# A helical minibinder against the macrophage colony-stimulating factor 1 receptor

The binder covered a sheet of strands and its neighbouring loops on an Ig-like C2-type domain of the human macrophage colony-stimulating factor 1 receptor. On this surface, a tryptophan and two leucines lay among small polar residues and arginines. All structures and effects here came from comparing computer predictions, not from measurements.

Target sequence: AYLNLSSEQNLIQEVTVGEGLNLKVMVEAYPGLQGFNWTYLGPFSDHQPEPKLANATTKDTYRHTFTLSLPRLKPSEAGRYSFLARNPGGWRALTFELTLR

Starting binder, 70 residues in three helices: SDEAVERFMRRHSRPFRRLARRVRRLLREFKREGVELDPLEVLKMAINAVGAEEGRTAEAARLIARVQRQ

Predicted complex (target, then binder):
């Protein structure tokens, strides 16, 4: 079993209020995922993103891309976000930090 | 710290008792996997994951908010 998370984006990003952005995580997993979740870790608000599922390419069945969309960034949506995934190989997390410009 | 996580779970387990056992199990799994994140952030992730699995996302969000105010 294996589970790997990565992103082509910088994990620490400067972002601008009012602009849209997407956080994307590429997942390589065998066997497939048993669970996954985006979590807002704070510190600027109590919001949690709605669950989203995004699938990556169809090049093979073991690769997927998951996206969290923030279409018009609010100041309260800055801070840290984690994507958590699990399969029989274990748990992996990838954390983004969004700092206001 | 690990102590802050355990203190939080003890103080707040009563309102979220159904979730607490599952969250403690997940925290042990994270520790076993060597996750290198702040313990309170790991706690938030664990609460959120269990809440999603049980269809109790509103309850999970409220508990995460309490962690943030600790």
């Amino acid at each position: 079993a294996y589970l790997n998370l990565s992103s082509e984006q910088n994990l620490i990003q400067e972002v601008t209020v009012g602009e849209g952005l997407n956080l994307k995580v590429m997942v390589e997993a065998y066997p497939g995922l048993q669970g996954f979740n985006w979590t807002y870790l704070g510190p600027f608000s109590d919001h949690q993103p709605e669950p989203k599922l995004a699938n990556a390419t169809t090049k093979d069945t073991y690769r997927h891309t998951f996206t969290l969309s923030l279409p018009r960034l609010k100041p309260s949506e800055a801070g840290r976000y984690s994507f958590l995934a699990r399969n029989p190989g274990g748990w992996r997390a990838l954390t983004f930090e969004l700092t206001l410009r | 710290s690990d102590e802050a996580v355990e203190r939080f779970m003890r103080r707040h387990s009563r309102p979220f008792r159904r979730l607490a056992r599952r969250v403690r199990r997940l925290l042990r799994e994270f520790k076993r996997e060597g996750v290198e994140l702040d313990p309170l952030e790991v706690l938030k992730m664990a609460i959120n994951a269990v809440g999603a699995e049980e269809g109790r996302t509103a309850e999970a969000a409220r508990l995460i908010a309490r962690v943030q105010r600790q």

Binder helix 1 lay against target Trp91, helix 2 crossed the strands, and helix 3 reached the loop around target Asp46. Each step was made from, and compared with, the running best. Residues below belong to the binder unless marked as the target's.

## Step 1: Lys44 to Met

Lys44, in helix 2, lay against target Leu41 and hydrogen-bonded to its backbone. With methionine, predicted affinity rose, and the variant became the running best. Met44 kept the contact without the bond, while Gln68 moved its hydrogen bond from the backbone of target Ser45 to that of target Tyr40. An uncharged chain probably suited the leucine better, since covering a charge costs solvation energy.

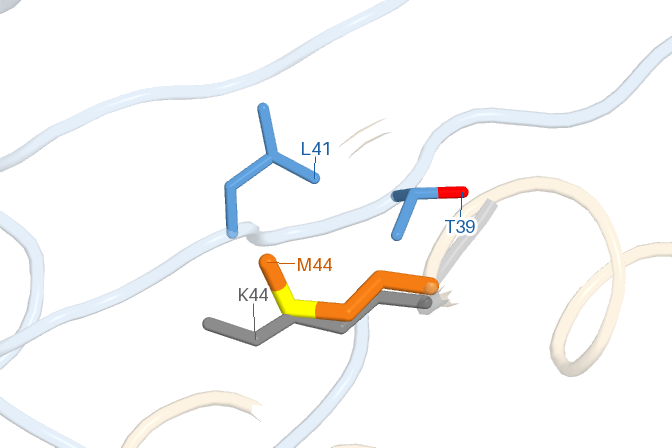
Lys44 to Met beside target Thr39 and Leu41, with the old side chain gray, the new one orange and target residues blue. The close-ups each come from a single predicted structure, whose polar contacts are dashed; the text counts only contacts that most of the models share.

## Step 2: Glu33 to Ser

Glu33, in helix 1, rested against target Trp91. The mutation was expected to reduce affinity and was dropped. Ser33 made no lasting contact, and Val35 and Leu37 also left the tryptophan, although Leu26 reached it. Serine was probably too short to hold this end of the interface.

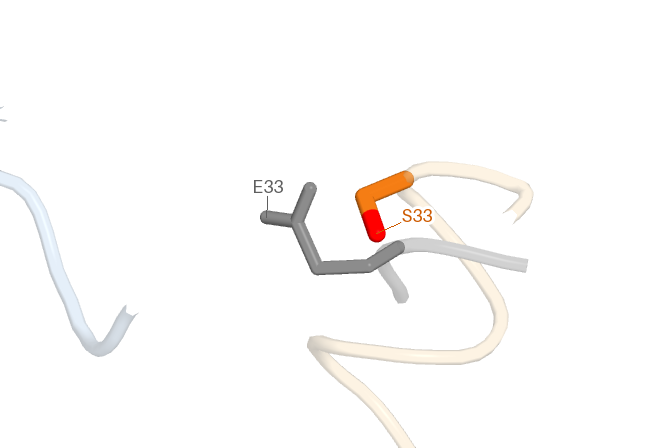
Glu33 to Ser, with the old binder laid onto the new pose and no target residue near enough to draw.

## Step 3: Leu26 to Phe and Met45 to Phe

Leu26, in helix 1, only grazed target Arg86; Met45, in helix 2, covered target Ser82 and Ala93. Predicted affinity fell sharply, and the pair was discarded. Both rings met target Trp91, and Phe45 also touched target Asn37 and Leu84, but Glu33 and Leu37 lost the tryptophan. Crowding was plausible, though neither mutation could be blamed individually.

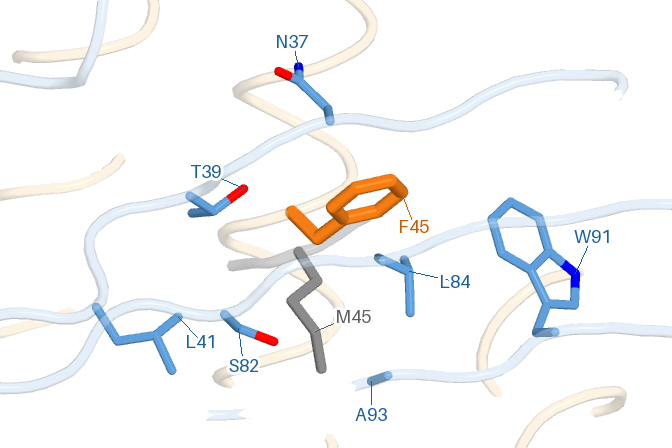
Met45 to Phe among target Asn37, Thr39, Ser82, Leu84, Trp91 and Ala93.

## Step 4: Val35 to His and Gln68 to Leu

Val35, in the loop after helix 1, touched target Trp91. Gln68, in helix 3, bonded to the backbone of target Tyr40 and lay against target Leu41 and Gly42. Predicted affinity stayed about level, so the running best stood. His35 kept the tryptophan contact and added a hydrogen bond to its backbone, whereas Leu68 hardly reached the target. A gain may have offset a loss.

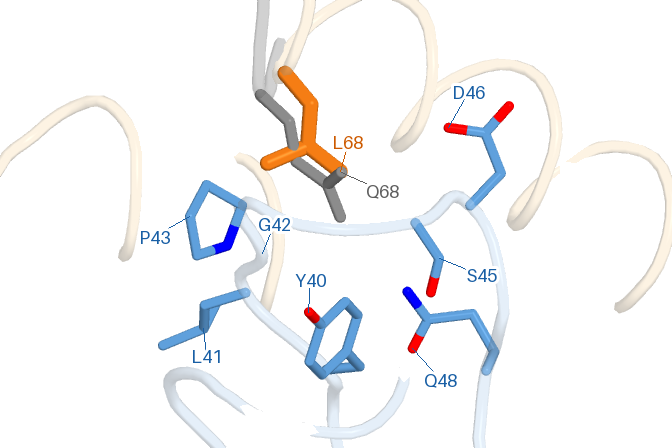
Gln68 to Leu near target Tyr40, Leu41, Gly42, Ser45 and Asp46.

## Step 5: Glu41 to Lys and Asn48 to Asp

In helix 2, Glu41 touched target Leu41 and formed a salt bridge with target Arg80. Asn48 hydrogen-bonded to target Thr39 and the backbone of target Trp38. The pair was expected to reduce affinity greatly and was rejected. The complex could not be placed reliably, leaving the contacts unknown. Lysine might repel the arginine, and aspartate lacks asparagine's hydrogen-bond donor; either could have mattered.

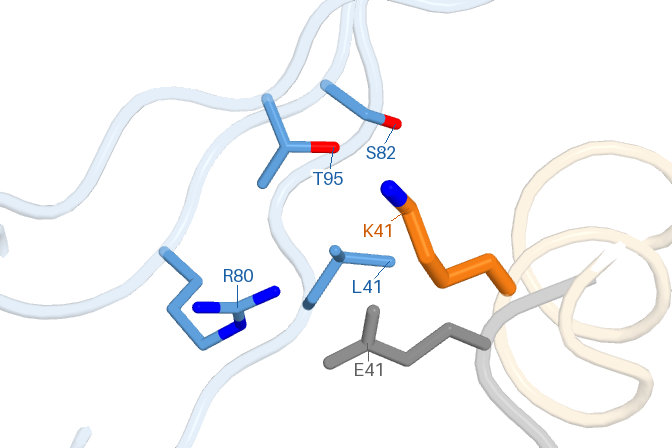
Glu41 to Lys near target Leu41 and Arg80, with the variant laid onto the earlier design's pose.

## Step 6: Leu26 to His

Leu26 lay just within reach of target Arg86. Histidine lowered predicted affinity and was not kept. His26 met target Trp91, while Glu33, Val35 and Leu37 all lost it. As with phenylalanine, a ring here may have displaced the tryptophan's other partners.

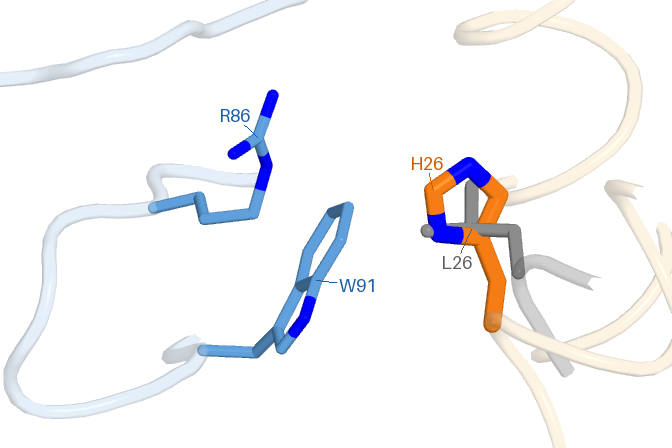
Leu26 to His beside target Arg86 and Trp91.

## Step 7: Glu33 to Asp and Ile64 to Val

Glu33 leaned on target Trp91, and Ile64, in helix 3, on target Gln48. Together the mutations were expected to enhance affinity, and both entered the running best. Asp33 fitted against target Gly90 and Trp91 and bonded to the latter's backbone. Glu29 gained a hydrogen bond to that tryptophan, while Val64 only brushed the target. The contacts pointed to Asp33, but this step alone could not divide the credit.

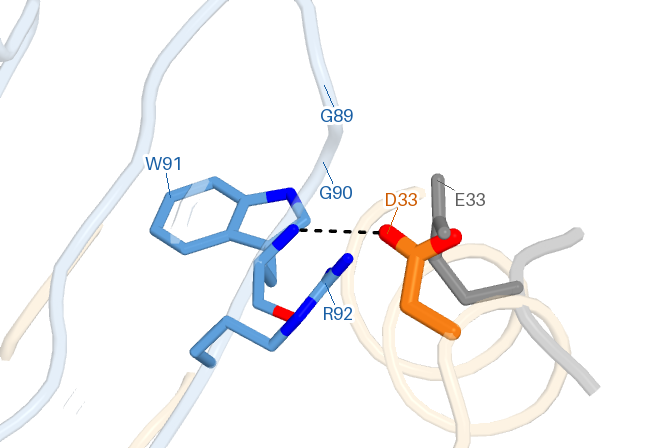
Glu33 to Asp beside target Gly90, Trp91 and Arg92.

## Step 8: Asp33 to Glu

Asp33 held target Gly90 and Trp91. When glutamate returned, with Val64 still present, predicted affinity fell steeply, so aspartate stayed. Glu33 still touched the tryptophan and formed a salt bridge with target Arg92, but the glycine contact, the backbone bond and Glu29's bond vanished. This isolated Asp33's contribution: its shorter chain apparently placed the carboxylate better.

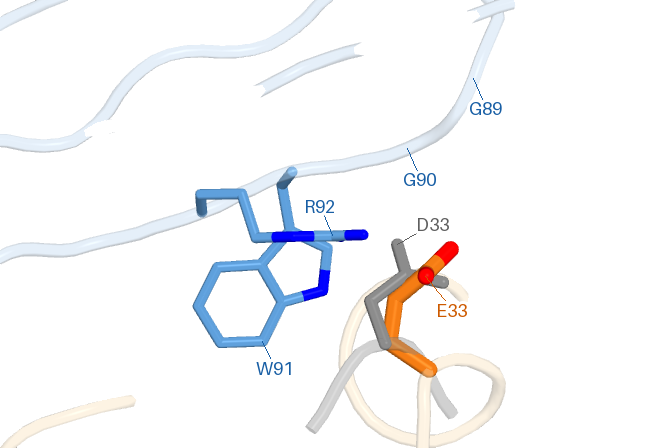
Asp33 to Glu beside target Gly90, Trp91 and Arg92.

## Step 9: Ala65 to Lys and Gln68 to Trp

In helix 3, Ala65 touched target Asp46, while Gln68 lay against target Leu41 and bonded to the backbone of target Tyr40. Predicted affinity fell, and neither mutation was retained. Lys65 met the aspartate without forming a salt bridge. Trp68 shifted to target Gly42, Pro43 and Ser45, bonding to the serine's backbone. These contacts may not have replaced the glutamine's, though the lysine could also have been responsible.

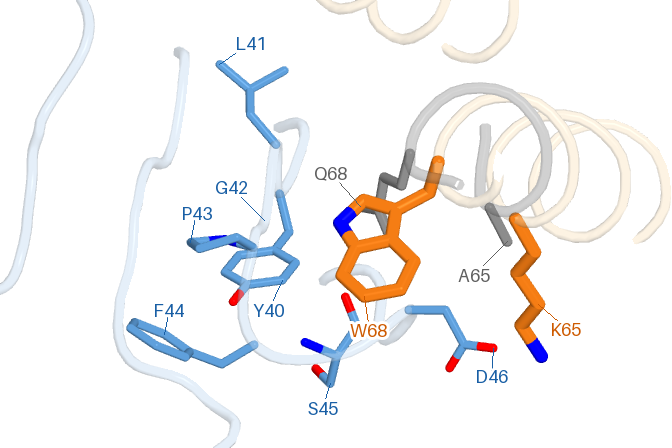
Gln68 to Trp and Ala65 to Lys along the target segment from Tyr40 to Asp46.

## Step 10: Glu41 to Ile

Glu41 touched target Leu41 and paired with target Arg80. Isoleucine brought a large fall in predicted affinity and was discarded. It kept the leucine contact but lost the arginine, suggesting that the position needed a negative charge as well as nonpolar contact.

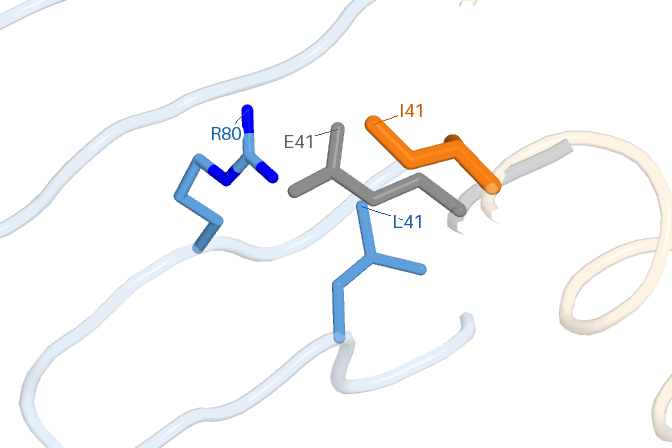
Glu41 to Ile beside target Leu41 and Arg80.

## Step 11: Met45 to Leu

Met45 now sat against target Ser82 and Leu84. Predicted affinity rose with leucine, which joined the running best. Leu45 lay between target Thr39 and Leu84, and Leu37 gained contact with target Thr95. A branched, less flexible side chain probably fitted this patch more snugly.

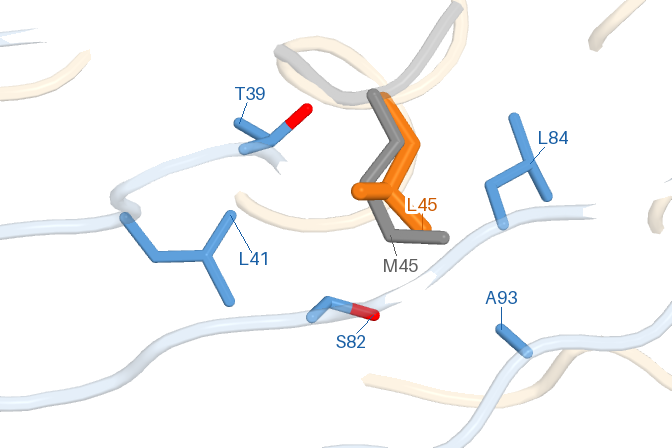
Met45 to Leu among target Thr39, Ser82 and Leu84.

## Step 12: Arg62 to Glu

Arg62, in helix 3, had no persistent target contact. Reversing its charge was expected to reduce affinity greatly, and arginine stayed. Glu62 made no contact either, yet Glu29, Phe30 and Asp33 lost their respective holds on target Trp91, Leu84 and Gly90. Direct contacts did not explain this; an effect on the fold or overall charge was possible.

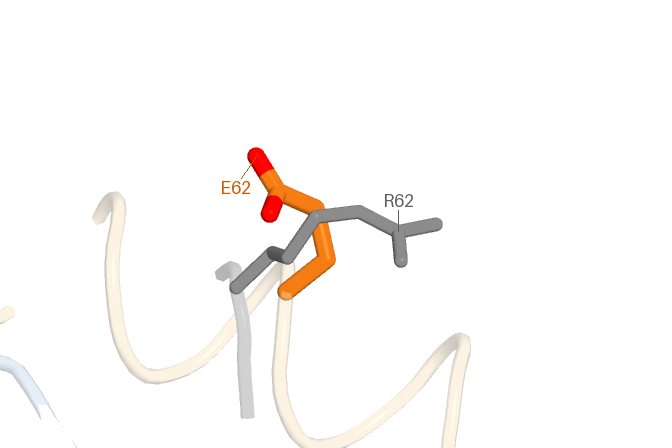
Arg62 to Glu, with no target residue near enough to draw.

## Step 13: Leu45 to Ala

Leu45 bridged target Thr39 and Leu84. Predicted affinity dropped sharply with alanine, which was rejected. Ala45 scarcely reached either residue, and Leu37 lost target Thr95. A lone methyl group probably left a gap that leucine, and less well methionine, had filled.

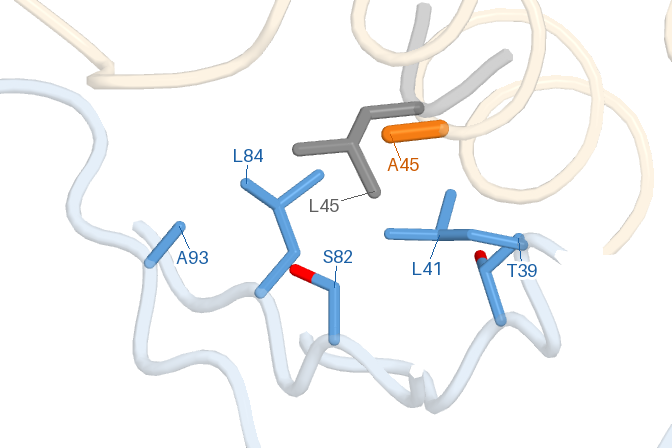
Leu45 to Ala among target Thr39, Ser82 and Leu84.

## Step 14: Asp33 to Glu

Asp33 still touched target Gly90 and bonded to the backbone of target Trp91. Glutamate, now alongside Leu45, lowered predicted affinity and was set aside. Once more it traded those contacts for a salt bridge with target Arg92, apparently a poor exchange.

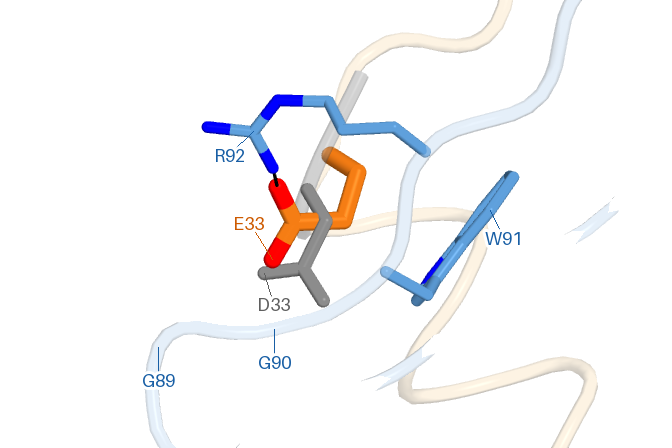
Asp33 to Glu near target Gly90, Trp91 and Arg92.

## Step 15: Ala49 to Asp

Ala49, in helix 2, nestled against target Trp91. Aspartate was expected to reduce affinity severely and was dropped. No dependable arrangement of the complex emerged, so the reason remained tentative: a larger, charged group may have been hard to bury beside the ring.

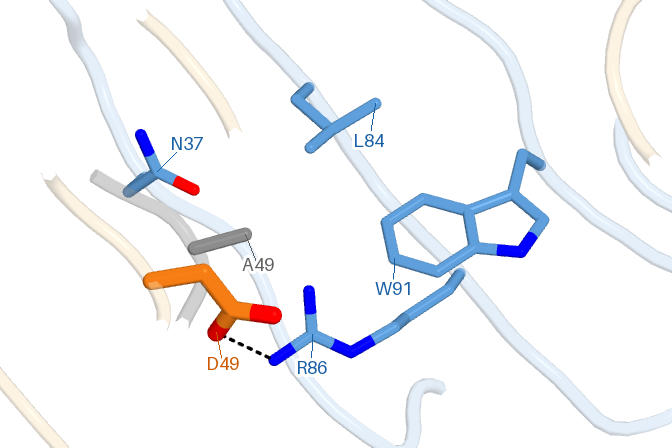
Ala49 to Asp near target Asn37, Leu84, Arg86 and Trp91.

## Step 16: Arg21 to Pro

Arg21, in helix 1, did not engage the target. Predicted affinity was essentially unchanged, and the running best was retained. Pro21 made no contact either, though Asn48 lost a hydrogen bond to target Gln48. Proline usually destabilizes helices, so this result was no assurance about folding.

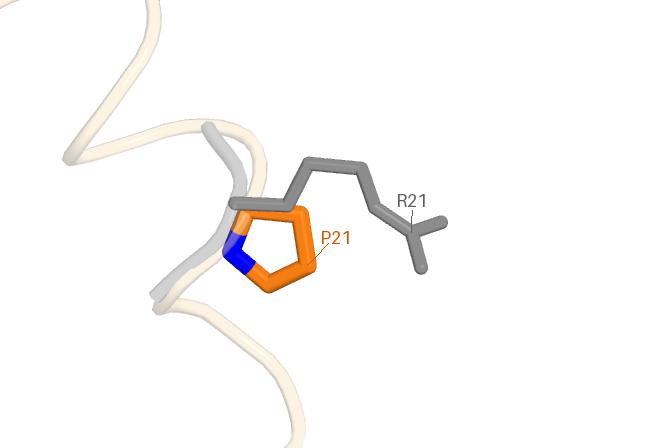
Arg21 to Pro, with no target residue close enough to show.

## Step 17: Phe16 to Asp and Val35 to Leu

Phe16, in helix 1, had no regular target partner, while Val35 touched target Trp91. The pair left predicted affinity about the same and was not adopted. Asp16 stayed off the target. Leu35 kept the tryptophan and added target Ala93, although Asp33 lost target Gly90. The loop seemed to tolerate a larger nonpolar residue.

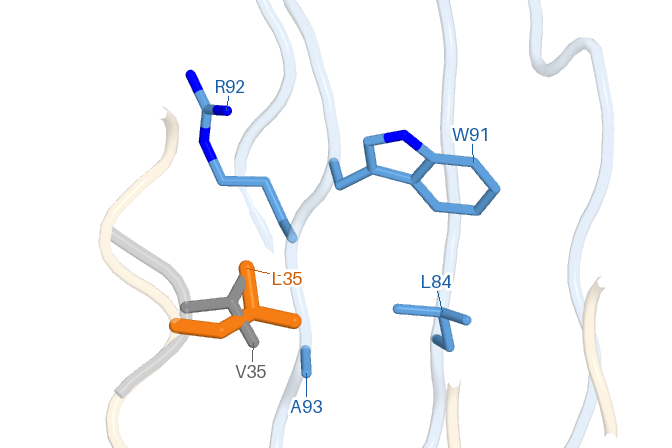
Val35 to Leu near target Leu84, Trp91, Arg92 and Ala93.

## Step 18: Val35 to Asn

Val35 rested on target Trp91. With asparagine, predicted affinity fell a long way, and valine stayed. Asn35 left the tryptophan and merely skimmed target Ala93, while Glu29, Phe30 and Asp33 lost contacts. Valine, leucine and histidine had all kept contact with the ring, so a small polar amide probably offered too little surface for it.

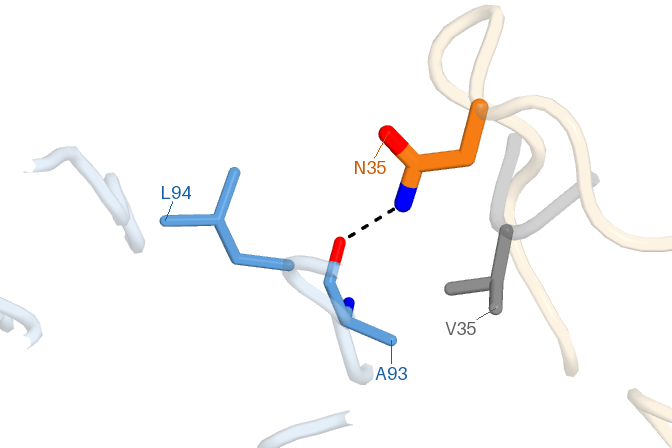
Val35 to Asn near target Ala93 and Leu94, with the old binder laid onto the new pose.

## Step 19: Ala52 to Val

Ala52, in helix 2, lightly touched target Asn37. Valine made no appreciable difference to predicted affinity and was not carried forward. It met the asparagine more fully, but nonpolar contact with a polar side chain probably offered little.

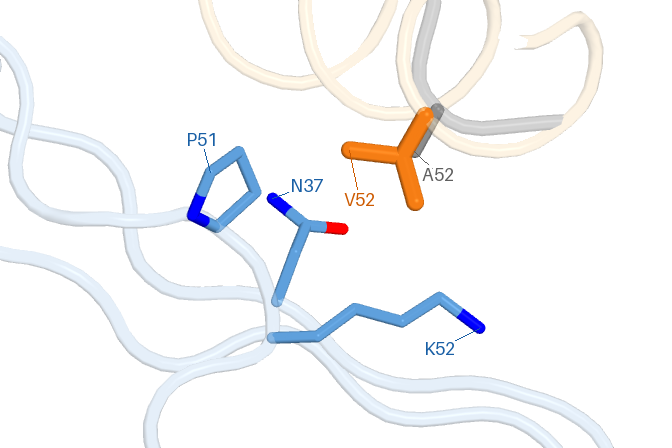
Ala52 to Val near target Asn37, Pro51 and Lys52.

## The final design

The overall best came from step 11 and carried Glu33 to Asp, Lys44 to Met, Met45 to Leu and Ile64 to Val. Its predicted affinity was far above that of the start, and its interface was modelled with confidence.

Final binder: SDEAVERFMRRHSRPFRRLARRVRRLLREFKRDGVELDPLEVLMLAINAVGAEEGRTAEAARLVARVQRQ

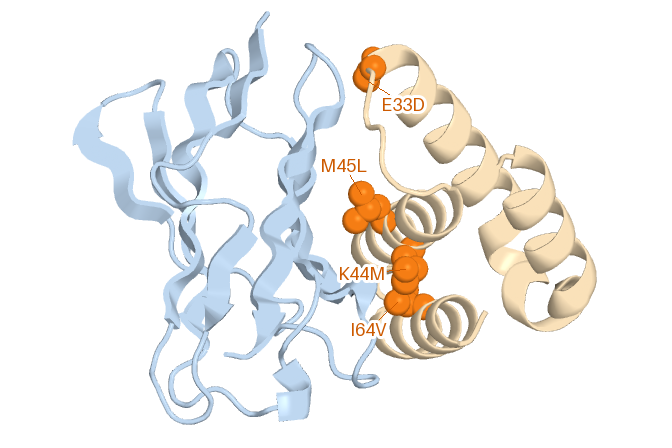
The final complex, with the target pale blue, the binder pale orange and the side chains that differ from the start as orange spheres.

## What this target wants from a binder

The predictions favored a close fit around target Trp91, which was surrounded by Leu26, Glu29, Phe30, Asp33, Val35 and Ala49. Position 33 did best with a short acid that reached the target backbone, position 35 with a side chain able to cover the ring, and position 49 with alanine rather than aspartate.

Across the strands, they favored uncharged Met44 against target Leu41, medium-sized Leu45 between target Thr39 and Leu84, and acidic Glu41 opposite target Arg80. Asn48 and Gln68 supplied hydrogen bonds, but were only changed in pairs, so their individual worth remained uncertain.

The predictions argued against a ring at 26, serine or glutamate at 33, asparagine at 35, losing the acid at 41, alanine at 45 and charge reversal at 62. An added contact was not favored when it came at the expense of those around target Trp91.